Editing a minibinder against a Prevotellaceae demethylase

The target was a demethylase from Prevotellaceae, or possibly one domain of it.

Target sequence: MASIVRNEKGFKVIKIDRDELQQAVGSPGICDFCSDTPKEGYYIAVLNSWRCPVCYHEWIKHATYHKEDKPIEERNYEYMKEQLENNRNR

Starting binder sequence: MTYRLDLNARILDADGNVLEVLEGVGTSEDESYIQQRRDMHHTFAKKAFYAFVKDKKNPDDYVLVGDLKIYADGVLIDTLPVHASLRKPN

Here is the predicted structure of the unmutated complex.
Amino acid sequence: MASIVRNEKGFKVIKIDRDELQQAVGSPGICDFCSDTPKEGYYIAVLNSWRCPVCYHEWIKHATYHKEDKPIEERNYEYMKEQLENNRNR
Amino acid sequence: MTYRLDLNARILDADGNVLEVLEGVGTSEDESYIQQRRDMHHTFAKKAFYAFVKDKKNPDDYVLVGDLKIYADGVLIDTLPVHASLRKPN
């Protein structure tokens, strides 16, 4: 089940299982950075990227929040939430 | 200092024919911002590849190849490979 992930940098992140991601948006279920096929991953809204745990944690270590990205982050985040909600209501 | 980000990637078929060209240029005075743009473009390229092959009869016949390069005042400082395939490389 997808769940919101808090982080100290303020990025909007959703933990999403591969199966739920595939059902909700037709994803190939592959980490968008390293191409691994984890059973669970992290959707990083600002990047529009679903990453395996290793790639997410490496990214969040060095990522810097930029206020200029807030509109695209919010758009991606709300879209993904909507798709996850629609999938649950099937 | 002015940072430039260049996306140069292509989707190829099994014979090496170029079927899609993915290109883009960005600039910023902020290195961490340009690095985030690099990560956004990396995601974009891989998602474009997976969308392209989603409905293909033989998705394994196609590859995404290329890179994202960052220049600092014209000097190359970073190269991120942009590679994707559904088949194992040799």
């Amino acid at each position: 089940m997808a769940s919101i992930v808090r982080n100290e940098k303020g990025f909007k992140v959703i933990k999403i299982d591969r199966d739920e991601l595939q059902q909700a948006v037709g994803s190939p279920g592959i980490c968008d950075f390293c191409s691994d096929t984890p059973k669970e991953g992290y959707y990083i809204a600002v990047l529009n990227s679903w990453r395996c745990p290793v790639c997410y944690h490496e990214w969040i270590k060095h990522a810097t929040y930029h206020k200029e990205d807030k509109p695209i982050e919010e758009r991606n985040y709300e879209y993904m939430k909507e798709q996850l909600e629609n999938n649950r209501n099937r | 200092m002015t940072y430039r980000l260049d996306l140069n990637a292509r989707i190829l078929d099994a014979d090496g024919n170029v079927l899609e060209v993915l290109e883009g240029v960005g600039t910023s005075e902020d290195e961490s911002y340009i690095q985030q743009r690099r990560d956004m473009h990396h995601t974009f390229a891989k998602k474009a590849f997976y969308a392209f092959v989603k409905d293909k009869k033989n998705p394994d016949d196609y590859v995404l190849v290329g890179d994202l390069k960052i220049y600092a005042d014209g000097v190359l400082i970073d190269t991120l490979p942009v590679h994707a395939s559904l088949r194992k490389p040799n």

All structures and binding outcomes described here came from computation, not from experiment.

The first variant, Ser32Thr + Lys46Val, was a better predicted binder than the starting design and became the running best. Both edits lay in the binder's first helix. Thr32 kept serine's hydrogen bond to target His66, added a backbone hydrogen bond to it, and rested against target Thr64. Lys46 had contacted target Asp32 and hydrogen-bonded to target Ser35, whereas the shorter valine only grazed Asp32. Threonine's extra methyl group may have improved the fit, but neither edit was tested alone.

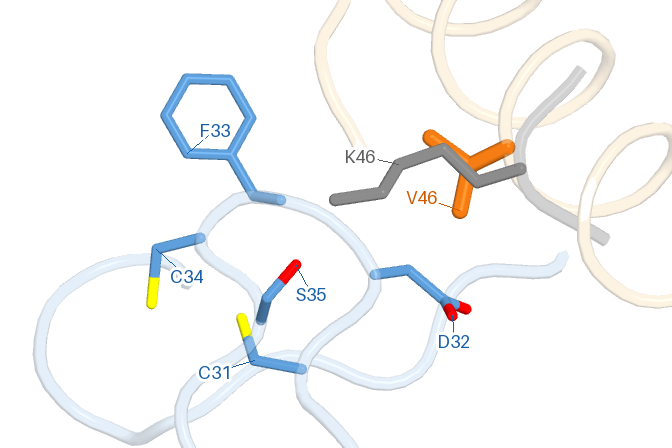
Lys46Val, with the old side chain in gray, the new one in orange, and target residues including Asp32, Phe33 and Ser35 in blue. Here and below, any dashes link polar atoms that lie close in one sampled model; a bond that most other predictions lack is treated as absent in the text.

Gln36Phe + Lys88His came out far behind the running best in the prediction. In the binder's helix, Gln36 had lain against target His66, while the loop residue Lys88 had no lasting contact. The variant could not be placed reliably on the target, so its contacts were unknown. A bulky ring may have been a poor substitute for the polar amide, although the loop edit could also have contributed.

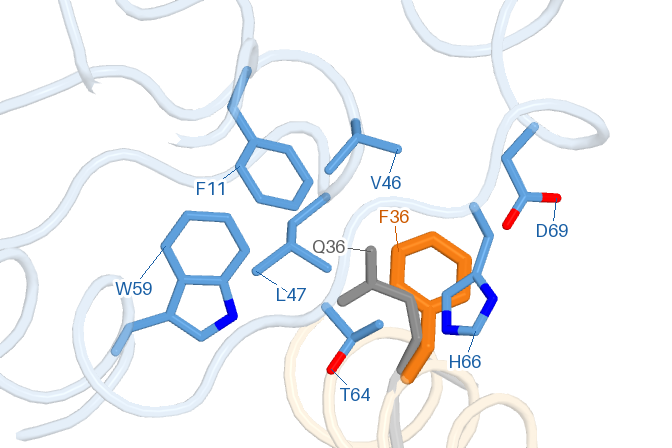
Gln36Phe among target residues including Val46, Trp59, His66 and Asp69.

Asp55Ser left the modelled interaction essentially unchanged and was not carried forward. Neither side chain made a persistent contact with the target from this binder loop, which suggested that the negative charge there mattered little.

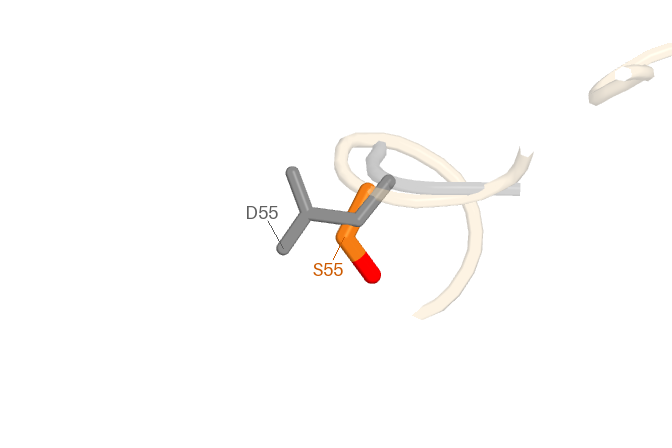
Asp55Ser, with no target residue near enough to be drawn.

Asp30Pro was predicted to destabilize the complex severely. Binder Asp30, in a loop shortly before the helix, had only brushed target His66, and the variant had no dependable binding arrangement. So light a contact hardly explained the loss. Proline restricts the backbone, and putting it in place of aspartate may have disturbed the approach to the helix.

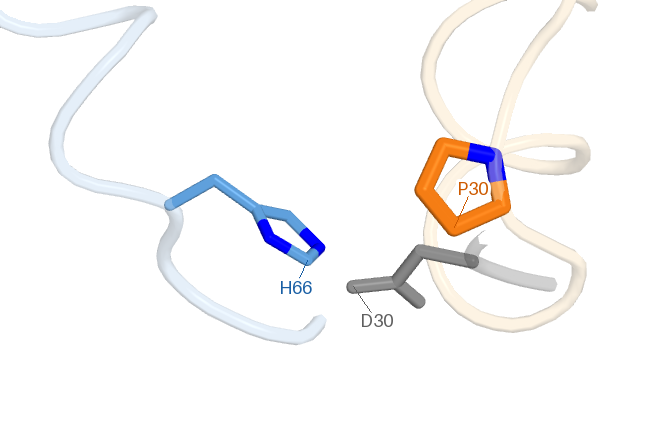
Asp30Pro beside target His66.

With Thr32Asp + Thr43Ser, both in the helix, the modelled interaction got much weaker. Binder Asp32 retained the contact with target Thr64 and the backbone hydrogen bond to target His66, but lost threonine's other hydrogen bond to that histidine. Binder Thr43 had nestled against target Leu47, Asn48 and Ser49 while hydrogen-bonding to the Leu47 backbone. Serine kept that bond and added one to the Asn48 backbone, but its packing shrank to Leu47 alone. The new hydrogen bond apparently could not offset the losses at one or both positions.

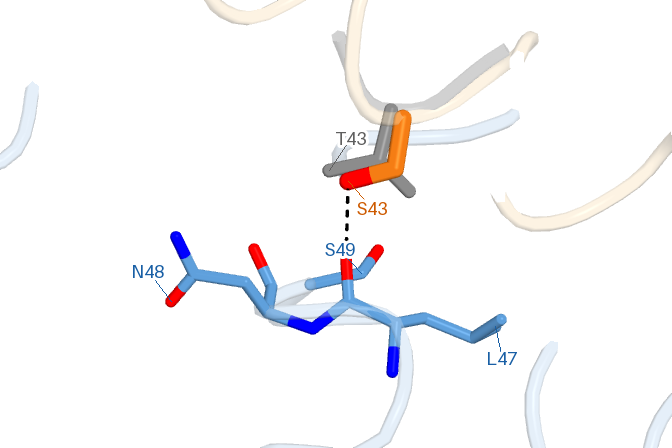
Thr43Ser with target Leu47, Asn48 and Ser49.

Leu86Asp made a much poorer predicted binder. From a binder loop, leucine had made glancing contact with target Ile30, and aspartate held no regular contact at all. A carboxylate is costly to shield from water, so it may have suited these surroundings less well than a nonpolar side chain, though the lost contact was small for such an effect.

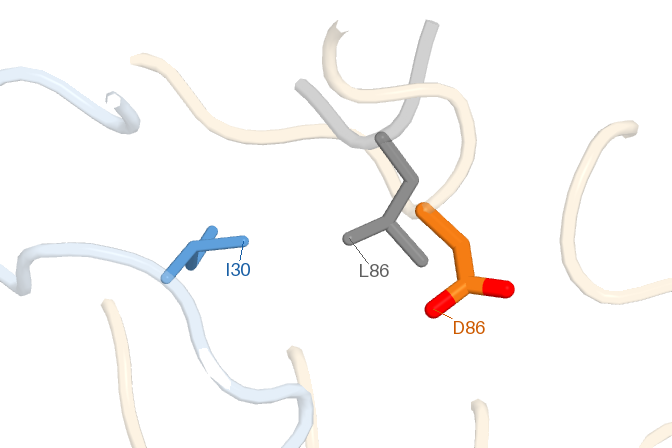
Leu86Asp near target Ile30.

Asp39Arg was far inferior by the score. Binder Asp39, in the helix, had leaned on target Leu47 and formed a hydrogen bond with target Trp59, and the arginine variant found no convincing placement. The tryptophan ring NH is a hydrogen-bond donor, a natural partner for a carboxylate. Arginine, much longer and itself a donor, probably could not fill that role.

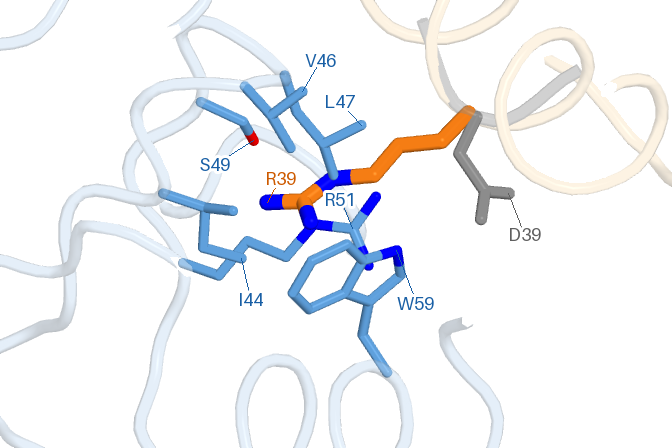
Asp39Arg, with the variant laid onto the earlier design's pose, near target residues including Leu47, Arg51 and Trp59.

Thr32Gln + Asn90Ser also came out far behind in the prediction, with its position on the target uncertain. Binder Thr32 had engaged target Thr64 and His66, whereas Asn90, at the binder's end, had no consistent partner. The likelier cause was that glutamine carried its polar group too far out to reproduce threonine's hydrogen bonding, but the two edits were not separated.

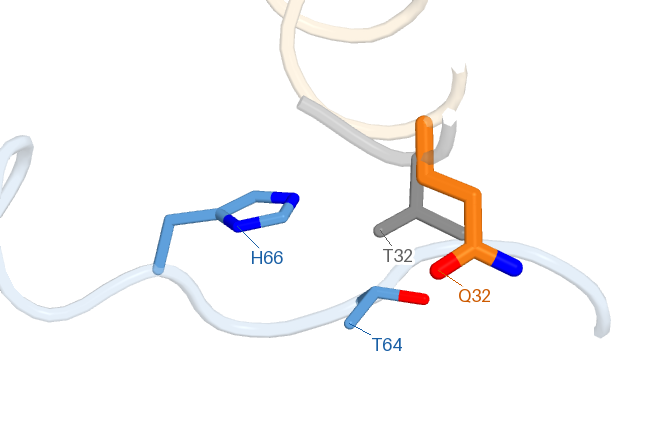
Thr32Gln with target Thr64 and His66.

Lys88Glu gave a poorer predicted binder. This edit reversed a charge in a binder loop, yet neither residue stayed in touch with the target, so the contacts did not explain the result.

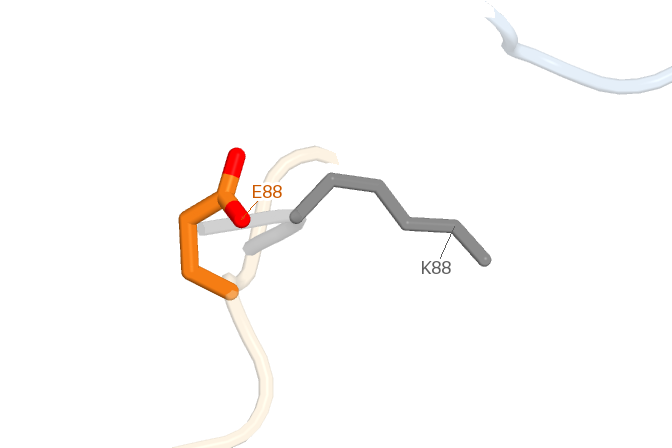
Lys88Glu, with the old binder laid onto the new pose and no target residue close enough to show.

Asp39Trp weakened the modelled interaction greatly. It removed the carboxylate that had hydrogen-bonded to target Trp59 beside target Leu47, and no trustworthy complex emerged. Those two hydrophobic neighbours might seem to invite an aromatic ring, but the result suggested, as arginine had, that the site favored a compact hydrogen-bond acceptor.

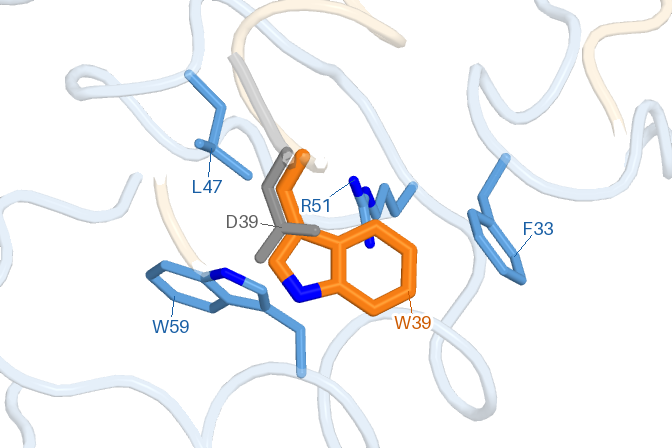
Asp39Trp amid target Phe33, Leu47, Arg51 and Trp59.

Met40Ile was predicted to stabilize the complex, and it joined Thr32 and Val46 in the running best. Just before the edit, this helix position had contacted target Ile72. Isoleucine instead sat against target Leu47, which binder Asp39 and Thr43 also touched. Both side chains are hydrophobic, but isoleucine is branched and less flexible, and it may have completed a snugger cluster around that leucine.

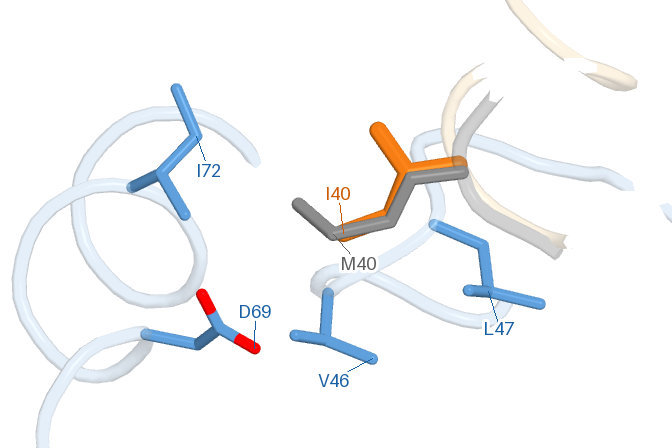
Met40Ile with target Val46, Leu47, Asp69 and Ile72.

Against this new running best, Asp39Ala + Val46Glu was far inferior by the score, and its binding geometry was unresolved. Alanine could not supply the hydrogen bond from binder Asp39 to target Trp59, and it offered less surface to target Leu47. At binder position 46, glutamate put a negative charge where valine had skimmed target Asp32. The missing bond, repulsion between acids, or both could have been responsible.

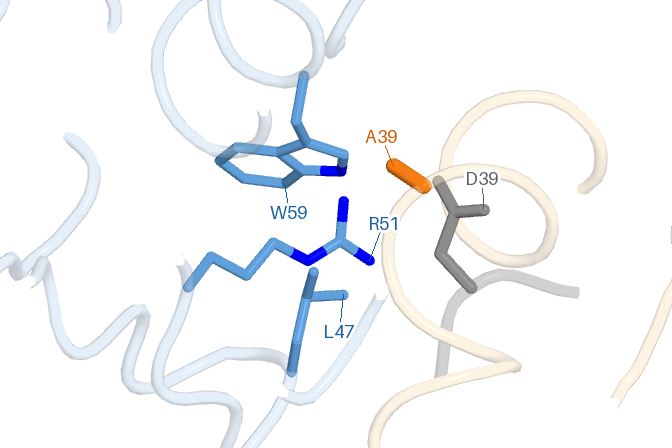
Asp39Ala, with the variant superimposed on the earlier design's pose, beside target Leu47, Arg51 and Trp59.

Gln36Asn + Arg37Ala produced a much poorer predicted binder. These neighbours in the binder's helix had both held target Asp69, Gln36 through a hydrogen bond and Arg37 through a salt bridge, and Gln36 had also touched target His66. The variant's contacts could not be read with any certainty. Asparagine keeps the amide but has less reach, and alanine has no charge, so the pair plausibly loosened the hold on Asp69.

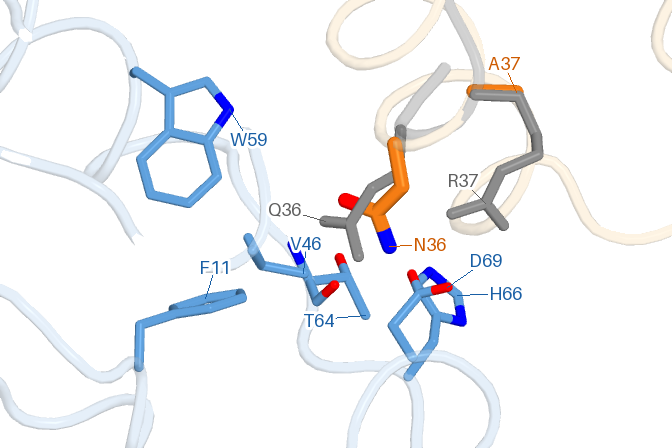
Gln36Asn + Arg37Ala, with the variant laid onto the earlier design's pose, near target residues including His66 and Asp69.

For Arg38Ala, the prediction was a strongly destabilized complex with no well-defined arrangement. Binder Arg38 lay in the helix but had no sustained contact with the target, so the interface offered no explanation. It may have supported the binder's own fold.

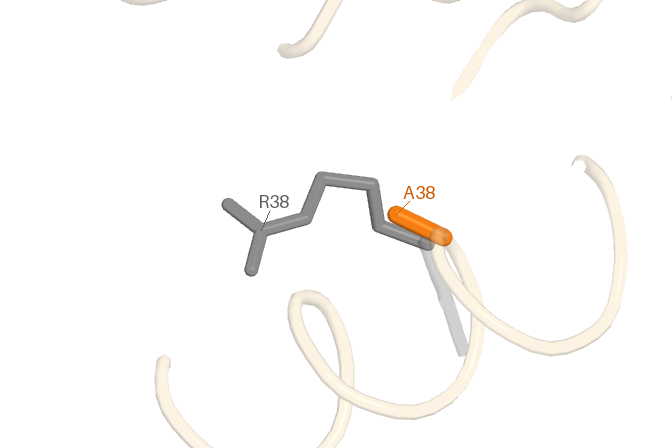
Arg38Ala, with no target residue within drawing distance.

Thr32Leu + Asp39Glu came out far behind in the prediction and could not be positioned with confidence. Leucine lacked the hydroxyl of binder Thr32, which had hydrogen-bonded to target His66 next to Thr64. Glutamate preserved the charge of binder Asp39 but added a carbon, perhaps spoiling the fit to target Trp59 and Leu47. Because the edits came together, whether glutamate alone would be tolerated remained open.

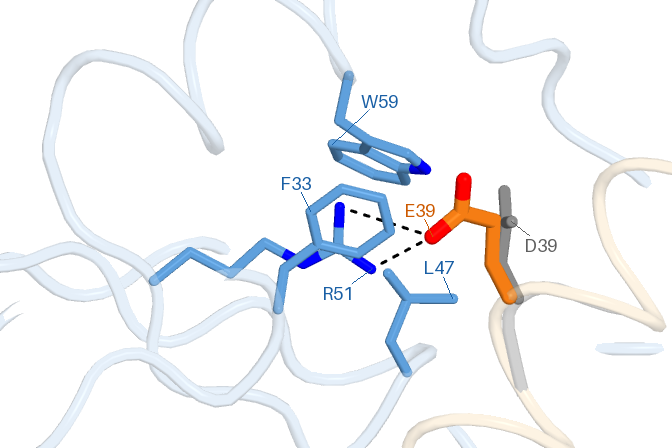
Asp39Glu with target Phe33, Leu47, Arg51 and Trp59.

After Asp30Glu, the modelled interaction was much weaker and the binder had no settled place on the target. The faint contact between binder Asp30 and target His66 again explained little. Since both proline and a longer acid fared badly here, aspartate's particular shape may have mattered. Aspartates just ahead of a helix often steady it by hydrogen-bonding to the backbone, though that role was not established here.

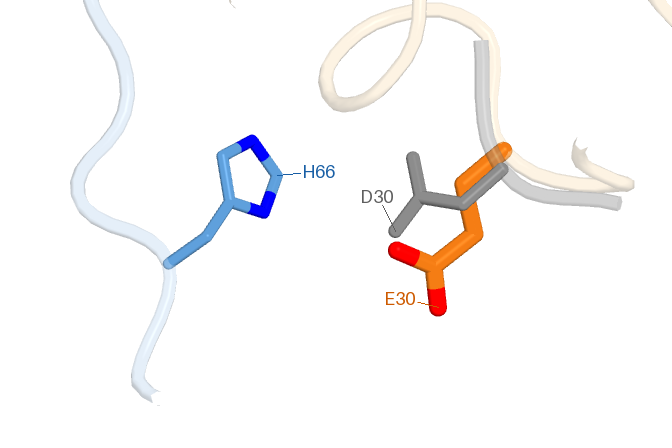
Asp30Glu next to target His66.

Val46Asn + Leu86Lys was greatly inferior by the score. In the binder's helix, Asn46 turned valine's slight contact with target Asp32 into a hydrogen bond to that residue's backbone. In the binder's loop, Lys86 lost leucine's light contacts with target Pro28 and Ile30. Together with Leu86Asp, this hinted that position 86 disfavored either charge, although asparagine might have carried its own cost despite the added bond.

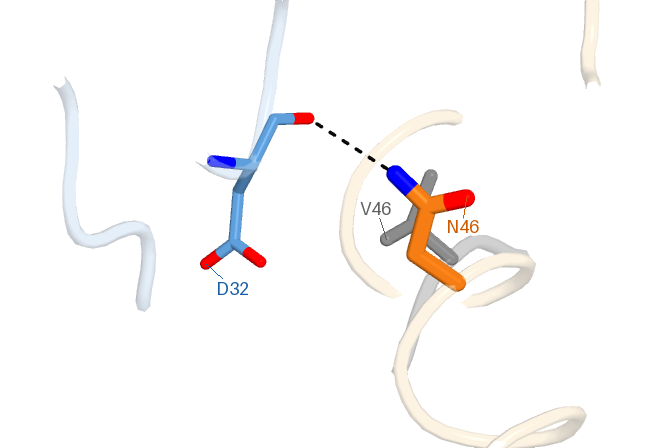
Val46Asn beside target Asp32.

Thr27Glu + Ala84Met made a far better predicted binder and became the running best. Position 27, in the binder's second strand, had no enduring target contact before or after. In the fourth strand, Ala84 had none either, but the long, flexible methionine reached target Asp32 and Ser35. Nearby, binder Val46 settled more fully against target Asp32 and binder Tyr50 gained a hydrogen bond to it, while binder Lys47 lost its packing against target Asn48. Methionine may have filled a gap along this target loop, but a contribution from Glu27 could not be excluded.

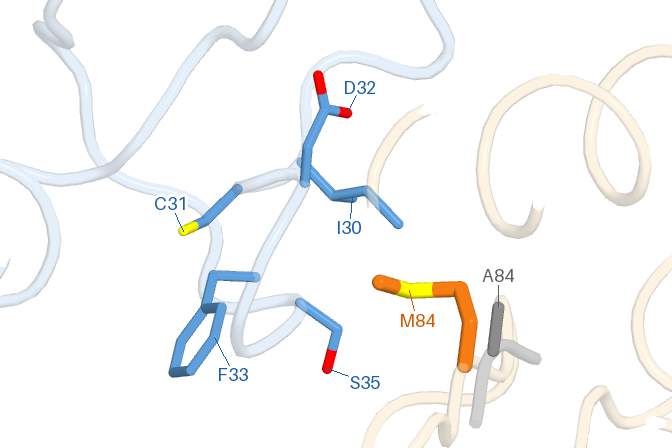
Ala84Met with target Ile30, Cys31, Asp32, Phe33 and Ser35.

That variant was the best overall and came out far ahead of the starting design in the prediction, with a confidently modelled interface. It carried Thr27Glu + Ser32Thr + Met40Ile + Lys46Val + Ala84Met.

Final binder sequence: MTYRLDLNARILDADGNVLEVLEGVGESEDETYIQQRRDIHHTFAVKAFYAFVKDKKNPDDYVLVGDLKIYADGVLIDTLPVHMSLRKPN

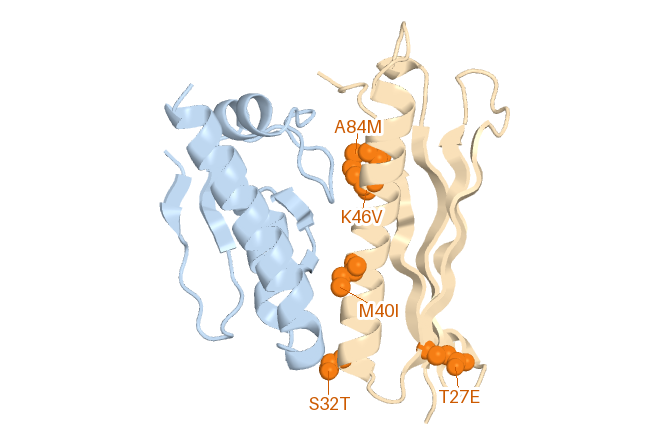
The whole final complex, with the target in pale blue, the binder in pale orange, and side chains that differ from the start as orange spheres.

Against this target, the predictions favored a binder whose helix matched a succession of different surfaces. At one end they favored polar side chains of suitable reach: binder Thr32 against target Thr64 and His66, binder Tyr33 against His66, and binder Gln36 and Arg37 offering an amide and a positive charge to target Asp69. In the middle they favored compact side chains, with binder Asp39, Ile40 and Thr43 gathered around target Leu47 and the aspartate hydrogen-bonding to target Trp59.

Along the target loop from Pro28 to Ser35, the favored design combined broad packing with polar partners for target Asp32. Binder His42 and Leu80 met target Phe33, binder Tyr50 covered target Pro28 and Ile30, and the nonpolar Val46 and Met84 of the binder lay against Asp32. That aspartate also received a salt bridge from binder Lys47 and a hydrogen bond from Tyr50.

The predictions disfavored bulky replacements for binder Asp39 and an acid in place of binder Leu86. On the less certain evidence of paired edits, they also disfavored aspartate, glutamine or leucine at binder position 32, glutamate or asparagine at 46, lysine at 86, and the replacements tried for Gln36, Arg37 and Thr43. They favored keeping binder Asp30, Arg38 and Lys88 as well, so having little or no contact with the target did not make a residue safe to change.